# Redesigning a Minibinder for Bacterial Dihydrofolate Reductase, One Mutation at a Time

The target is a bacterial dihydrofolate reductase, the enzyme that regenerates tetrahydrofolate for the cell.

Target sequence: MSATYKAVAAMAANRVIGKDGALPWKLTEDMKFFRALTTGHPIVMGRKTWESLGRPLPNRRNIVLSRNMEPVEGAEVVRSLGELRALQLSGDVYVIGGAEIYRLLMPDCAAIYLTVLTTDAEGDTCFPESEGEFPKVTVLQHIPGVAEWRLYERTNKNRS

Starting binder: NLRKGYRKFLDKQREKVKDKSPKEAVDFMLKQADKYVKDKKLRKYIKKQLREAQKFPIFYALFN

Structure prediction before any mutation:
């Protein structure tokens, strides 16, 4: 069975995911959602994300995609998409950012779990506009005035 | 090392920030670092990582 890559992200209504426009909402539910979704699966992240976590996420196979990173305890470092594929991962594999990693891996993703806030945020880093390639949209949860948790999936039309 | 010091700092913050938004939590933790982290090198490192941690999904995972 081959790997199924799925992106996991949250963004403001104007697509901002970070920097000076840090997410202003209280997200206990989204933290629980993230943990429940990813636990037991490989997670793929960039170097900055790994450094900012400060430790491996427990109960998940931590994979860091970085060209120049030295080997580290608690994670598997791969230096290219080729090395990532050589791991021969199977089942659901979650792409957890940051922005460069989303951009690199989005072509391989079958789905996006996307939390969309009802408000705009200030910032210079945005989630890539990839939703058009994932036309099947399921609303998983909606909290009025707060956020909507969506699942975007590819269809057979997008495989060509 | 700096990474372990950063992780130890974060772990002390968990209960203090659990009910805060990412923005509120990071603003709080930046002030905590200024107030309580006396080693200048570690303090600078912590603040650098906290500014990056404002970005989704890092904040959600800090205490996972």

Every structure and every binding outcome described here was computed, and none was measured in a laboratory.

1. The first round made the mutation Leu10 to Phe in helix 1 of the binder, with the starting design as the parent. The calculation disfavored it, and the parent stayed. Leu10 had made only light contact with the target's Ser52 and Leu53. With Phe there, the model no longer placed the binder reliably, so the new contacts cannot be read. The larger aromatic ring may simply have been too big for this spot.

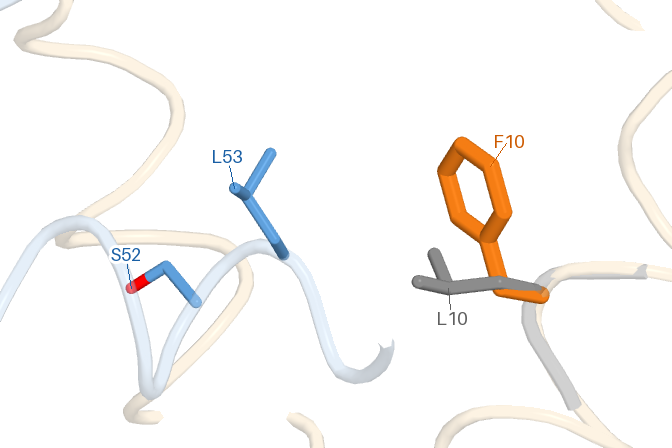
Leu10 to Phe beside the target's Ser52 and Leu53, with the old side chain in gray, the new one in orange and the target's residues in blue. Dashes in these pictures mark polar contacts in a single prediction; a bond that most other predictions lack is treated as absent in the text.

2. Next came Ile58 to Gln, in the loop just before the binder's last helix. It was a poorer predicted binder than the parent and was dropped. Ile58 had rested against the target's Thr49 and Ser52. The Gln version gave no trustworthy placement, so no replacement contact could be identified. A likely reason is that a greasy contact was given up and no clear polar partner took its place.

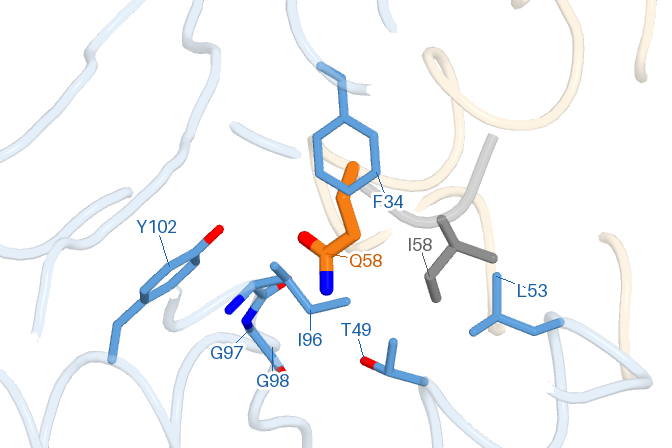
Ile58 to Gln, shown with target residues including Phe34, Thr49, Leu53 and Tyr102.

3. This round changed Gln49 to Val in helix 3. Predicted binding was about level with the parent, which was kept. Gln49 had lain against the target's Glu51 and hydrogen-bonded to its Ser52. Val cannot make that side-chain hydrogen bond, and its modelled position was uncertain. The contacts do not explain why the loss cost so little, though the Gln may have contributed little to begin with.

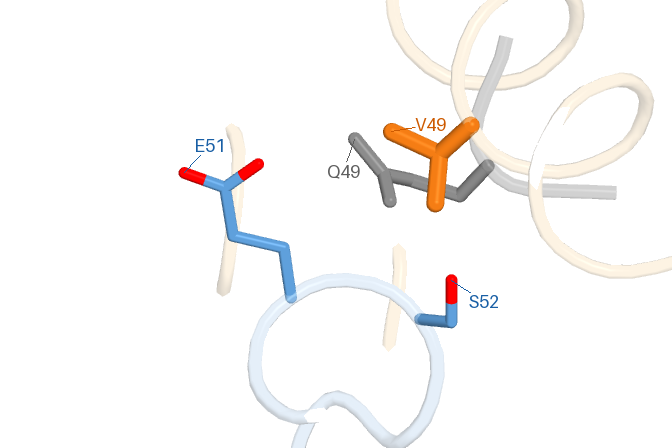
Gln49 to Val near the target's Glu51 and Ser52.

4. Position 58 came up again, this time as Ile58 to His. The mutation was predicted to boost binding, and it became the new parent. The Ile contacts with the target's Thr49 and Ser52 gave way to a different set: the His side chain hydrogen-bonded to the backbone of Val8 and to Asp30, and lay against Ala9 and Phe34. Elsewhere, binder Phe56 gained contact with Leu53 and Ile96, while Asn64 lost its contacts with Arg35 and Arg60. His probably suits the site because it is both aromatic and polar, so it can meet Phe34 and Asp30 at once. Gln is polar too, but has no ring.

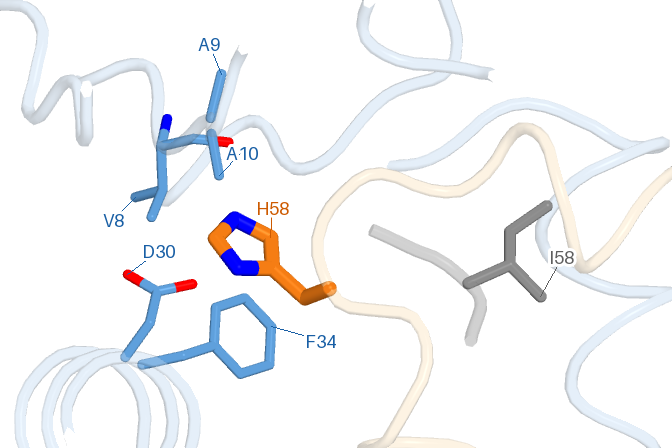
Ile58 to His among the target's Val8, Ala9, Ala10, Asp30 and Phe34.

5. Gln54 to Asn, in helix 3, was tried on the His58 parent. Computed binding went down, and the mutation was not kept. The Gln side chain had hydrogen-bonded to the backbone of the target's Lys19 and rested against that residue. Asn bonded to the backbone of neighboring Asp20 instead, and the contact with Lys19 was gone. Asn carries the same chemical group on a shorter chain, so lost reach is the probable cause.

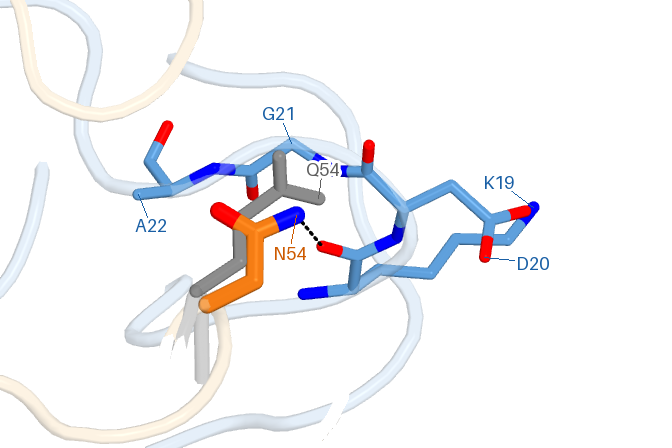
Gln54 to Asn beside the target's Lys19, Asp20, Gly21 and Ala22.

6. Leu10 in helix 1 was changed once more, now to Pro. Predicted binding was far weaker than the parent's, and the parent stood. The light contact with the target's Ser52 and Leu53 could no longer be modelled with any confidence. Since Leu10 touched so little, the damage probably came from within the binder: proline fits poorly in the middle of a helix.

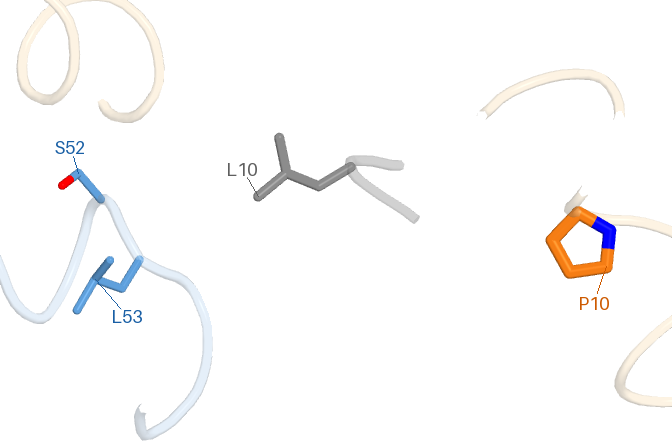
Leu10 to Pro near the target's Ser52 and Leu53.

7. At the binder's very last residue, Asn64 was changed to Glu. This was a far better predicted binder, and it became the new parent. Asn64 had offered only a hydrogen bond from its own backbone to the target's Arg55. Glu64 kept that bond, formed a salt bridge with Arg60 and lay against Arg35. The likely reason is charge: a negative side chain suits a patch of the target rich in arginine.

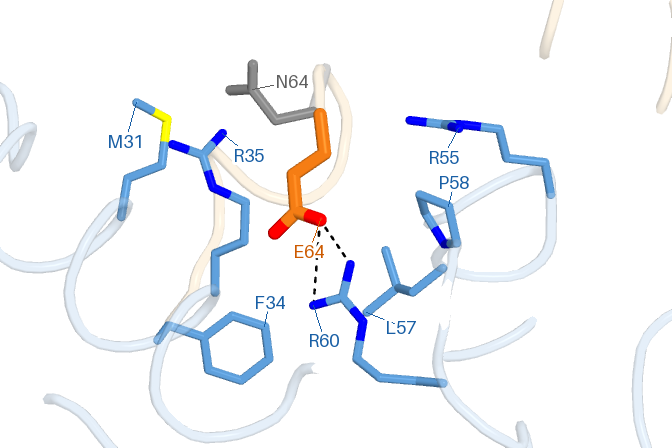
Asn64 to Glu facing the target's Arg35, Arg55 and Arg60.

8. Lys55 to Glu reversed the charge near the end of helix 3. The calculation disfavored it, so the parent remained. Lys55 had rested against the target's Gly18 and Lys19, whereas Glu only grazed Ile17, Gly18, Lys19 and Lys48. Binder Gln54 also lost its hydrogen bond to the backbone of Lys19. A negative charge near two lysines might sound helpful, but no salt bridge appeared in the model, and the contacts do not fully account for the drop.

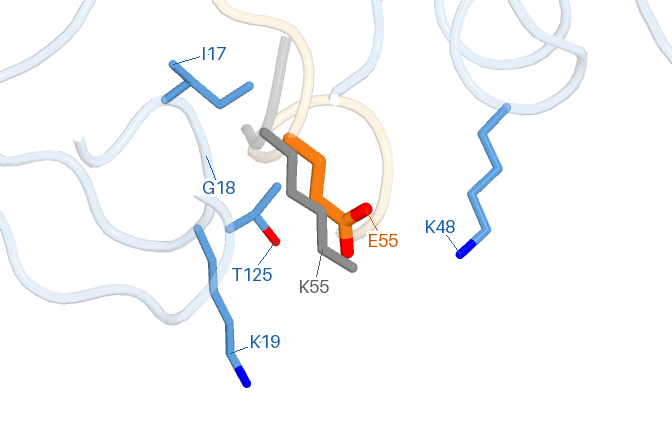
Lys55 to Glu near the target's Ile17, Gly18, Lys19 and Lys48.

9. Glu52, also in helix 3, was changed to Thr. Predicted binding was weaker than the parent's, and Glu52 was retained. Glu52 had lain along the target's Lys48. Thr still touched Lys48 and added Ser52, but binder residues Ser21 and Gln54 lost contacts with the target's Pro24, Trp25 and Ala22. Thr is shorter and uncharged, so it probably makes a poorer partner for a lysine.

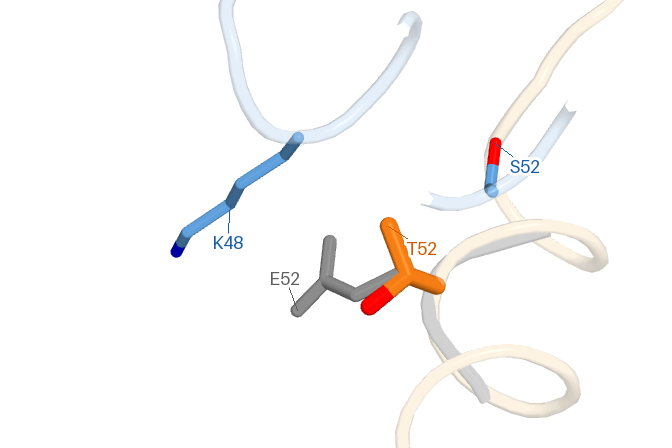
Glu52 to Thr beside the target's Lys48 and Ser52.

10. In the final helix, Ala61 was changed to Ile. It proved a poorer predicted binder, and the parent went forward unchanged. Both side chains rested against the target's Phe34 and Leu57, and binder Glu64 even gained a salt bridge with Arg35. Against that, binder Gln54 and Lys55 lost contacts with Ala22 and Lys19. The direct contacts do not explain the result, though Ile's extra bulk may have been hard to fit in a space that suits Ala.

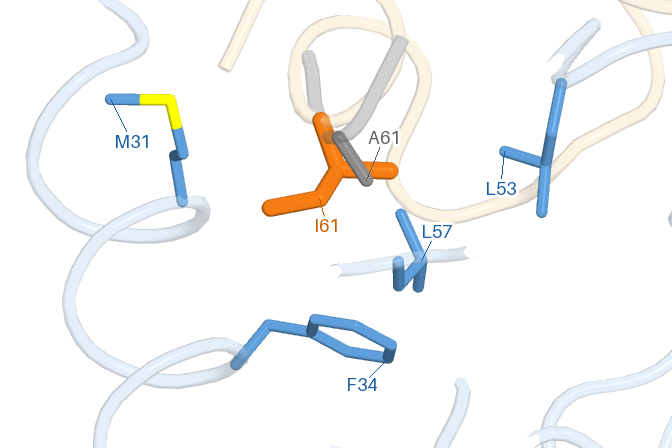
Ala61 to Ile against the target's Met31, Phe34, Leu53 and Leu57.

11. Tyr6 to Leu took this helix 1 position from aromatic to aliphatic. The mutation was predicted to diminish binding by a wide margin, and Tyr6 stayed. The Tyr side chain had hydrogen-bonded to the backbone of the target's Ser52 while resting against Ser52 and Gly54. Leu made only faint contact with Glu51, Ser52 and Gly54. Binder Gln49 picked up a hydrogen bond to the Ser52 backbone, but that evidently did not make up the difference. Leu has neither the ring nor the hydroxyl, which is the probable reason.

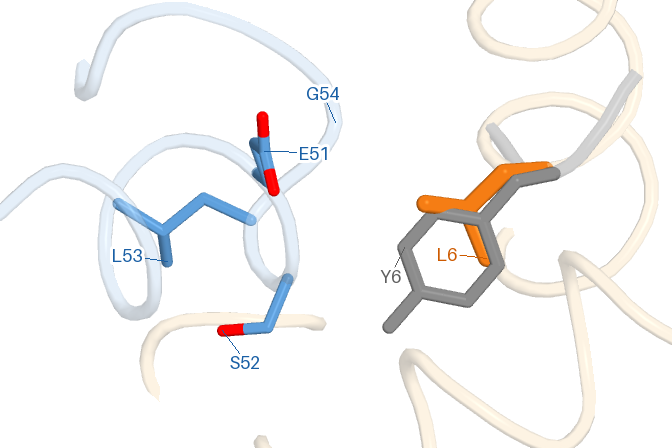
Tyr6 to Leu near the target's Glu51, Ser52, Leu53 and Gly54.

12. Close to the start of helix 1, Arg3 was replaced with Leu. Computed binding fell, and the parent was kept. The Arg side chain had hydrogen-bonded to the backbone of the target's Trp50 and lain against Trp50 and Gly54; Leu touched only Gly54. Binder Lys18 and Ser21 lost contacts in the loop around Trp25 and Lys26 as well. Leu is shorter and cannot hydrogen-bond through its side chain, which probably accounts for part of the loss.

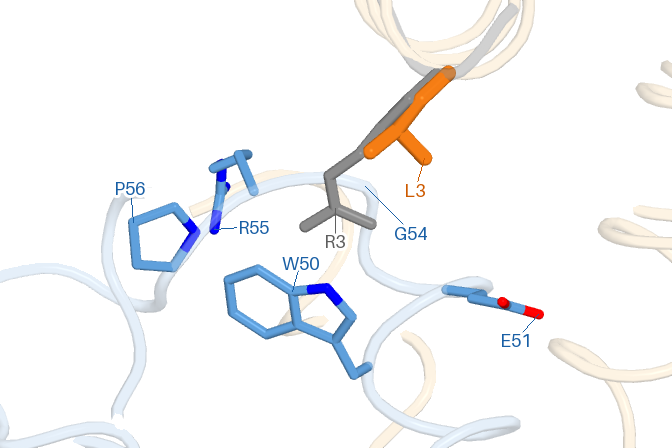
Arg3 to Leu beside the target's Trp50, Glu51, Gly54 and Arg55.

13. Tyr6 was changed again, this time to Ile. Predicted binding was far weaker than with the parent, so Tyr6 held its place. The hydrogen bond to the backbone of the target's Ser52 and the contact with Gly54 could not be recovered, because the binder's placement was no longer dependable. As with Leu, a greasy side chain without a ring or hydroxyl appears to be a poor substitute.

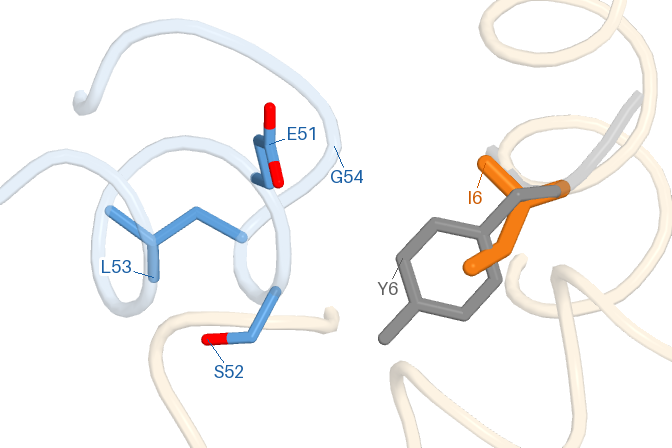
Tyr6 to Ile near the target's Glu51, Ser52, Leu53 and Gly54.

14. The mutation Lys23 to Asn fell in helix 2. It left predicted binding essentially unchanged, and the parent was retained. Lys23 had made only slight contact with the target's Asp20, Ala22 and Leu23, while Asn settled against Asp20. One light contact was traded for another, which may be why so little changed.

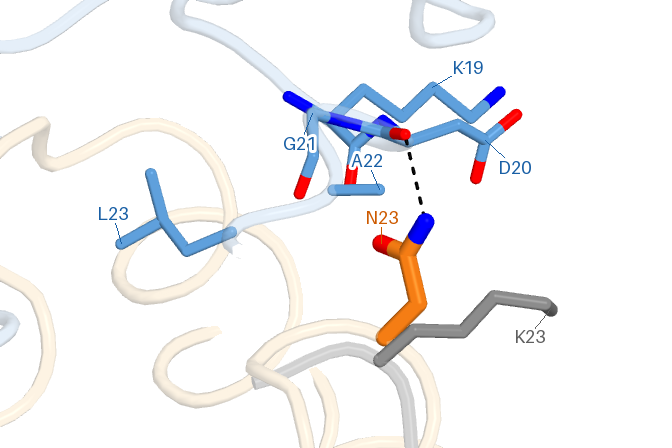
Lys23 to Asn near the target's Asp20, Ala22 and Leu23.

15. Glu52 was shortened to Asp. The calculation disfavored this mutation too, and the parent continued. Asp still rested against the target's Lys48, as Glu had, but binder Ser21 lost its contact with Trp25, and Gln54 lost its hydrogen bond to the Lys19 backbone. Asp keeps the negative charge on a shorter chain, so charge alone does not seem to be enough here; length probably matters as well.

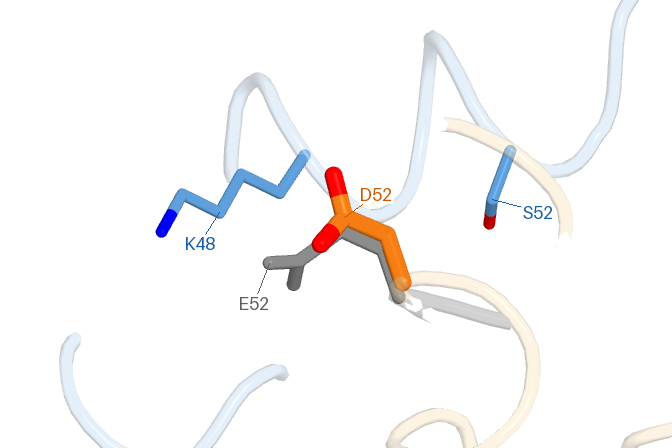
Glu52 to Asp beside the target's Lys48 and Ser52.

16. Pro57 to Leu altered the loop residue next to His58. It was a better predicted binder and became the new parent. Pro57 had sat against the target's Ala9 and Ala10. Leu kept Ala9 and reached Ile17, Tyr102 and Phe127. Around it, binder Gln54 gained a hydrogen bond to the backbone of Gly21, and a backbone hydrogen bond to Lys26 passed from binder Lys18 to Asp19. A larger, flexible greasy side chain probably fills this mostly nonpolar pocket better.

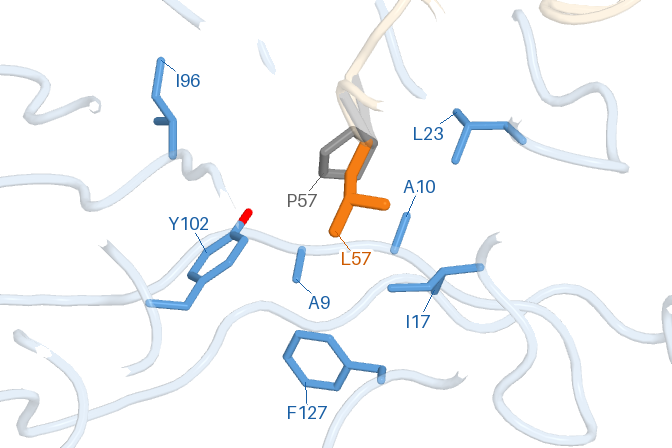
Pro57 to Leu among the target's Ala9, Ile17, Tyr102 and Phe127.

17. Lys55 to Leu was then tested on the Leu57 parent. Predicted binding was far weaker, and Lys55 stayed. Lys55 had made slight contact with the target's Gly21 and Leu23, while Leu rested against Gly18. Three other contacts vanished: Asp19's backbone bond to Lys26, Glu52's contact with Lys48 and Gln54's bond to the Gly21 backbone. Leu's own contact looks no worse than the one it replaced, so the cause remains unclear.

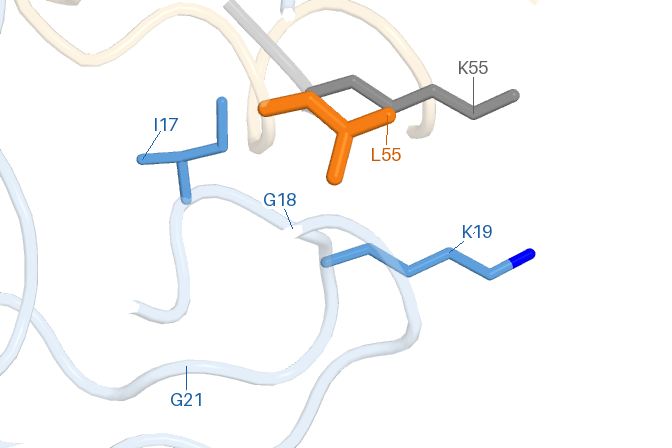
Lys55 to Leu near the target's Ile17, Gly18, Lys19 and Gly21.

18. Tyr6 to Gln put a polar side chain at this helix 1 position. Computed binding went down sharply, and the parent was kept. Once more, the Tyr contacts with the target's Ser52 and Gly54 were replaced by a placement too uncertain to read. Gln can hydrogen-bond but has no aromatic ring, which suggests that polarity by itself cannot stand in for Tyr.

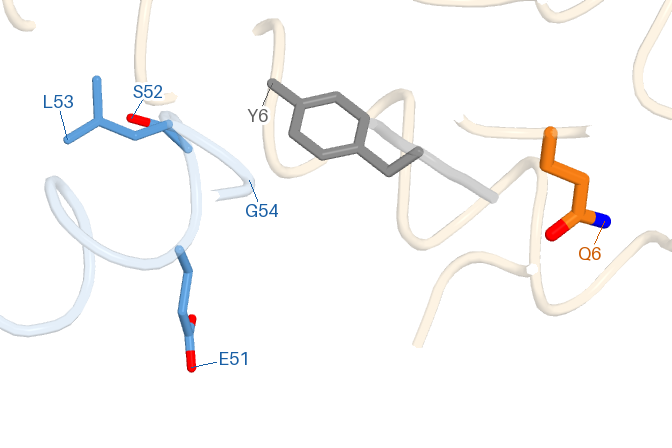
Tyr6 to Gln near the target's Glu51, Ser52, Leu53 and Gly54.

19. Ala53 to Val enlarged a small residue in helix 3. It was a much poorer predicted binder, and the parent remained. Ala53 had only skimmed the target's Ser52, whereas Val rested firmly against it, and binder Ala61 gained contact with Leu57. More contact came with a worse prediction, so the contacts do not explain the result; Val's added bulk may have been a strain.

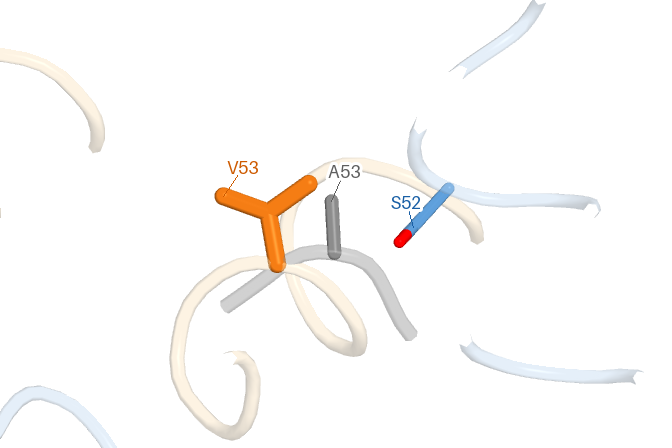
Ala53 to Val beside the target's Ser52.

The best design overall is the one from round 16, carrying Ile58 to His, Asn64 to Glu and Pro57 to Leu. It is predicted to bind far better than the starting design.

Final binder: NLRKGYRKFLDKQREKVKDKSPKEAVDFMLKQADKYVKDKKLRKYIKKQLREAQKFLHFYALFE

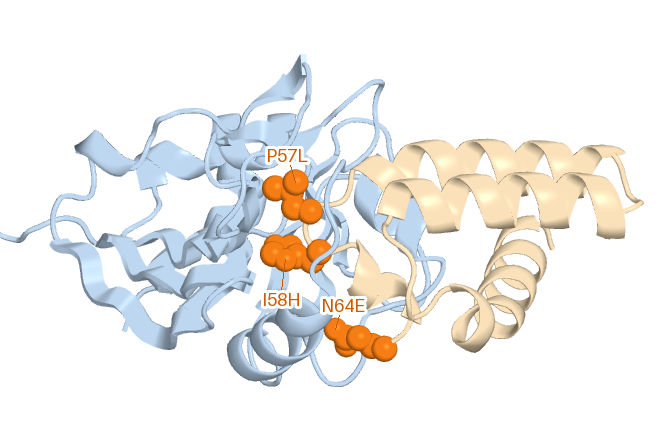
The whole modelled complex, with the target in pale blue, the binder in pale orange and the side chains that differ from the start as orange spheres.

**What this target wants from a binder**

The predictions favor a binder that matches each part of this surface with its own chemistry. In helix 1, position 6 calls for Tyr, which combines a ring with a hydrogen bond to the backbone of the target's Ser52; Leu, Ile and Gln all fell far short. Position 3 favors Arg over Leu, probably for its reach to the Trp50 backbone. Position 10 favors Leu over Phe, and Pro is best avoided there.

The loop before the last helix carries two of the three gains. Position 58 favors an aromatic, polar His that can meet Asp30, Phe34 and the Val8 backbone, and position 57 favors a greasy Leu among Ala9, Ile17, Tyr102 and Phe127. At the binder's end, position 64 favors a negative Glu facing the target's arginines.

In helix 3, the model prefers the longer side chain at two positions: Gln over Asn at 54, and Glu over Asp or Thr at 52. Lys at 55 was better than Glu or Leu, for reasons the contacts leave open. Extra bulk is best avoided at positions 53 and 61, where Ala was preferred to Val and Ile. Positions 23 and 49 each tolerated the single change tried, so they look like freer places to vary. All of this remains a set of predictions until someone tests it at the bench.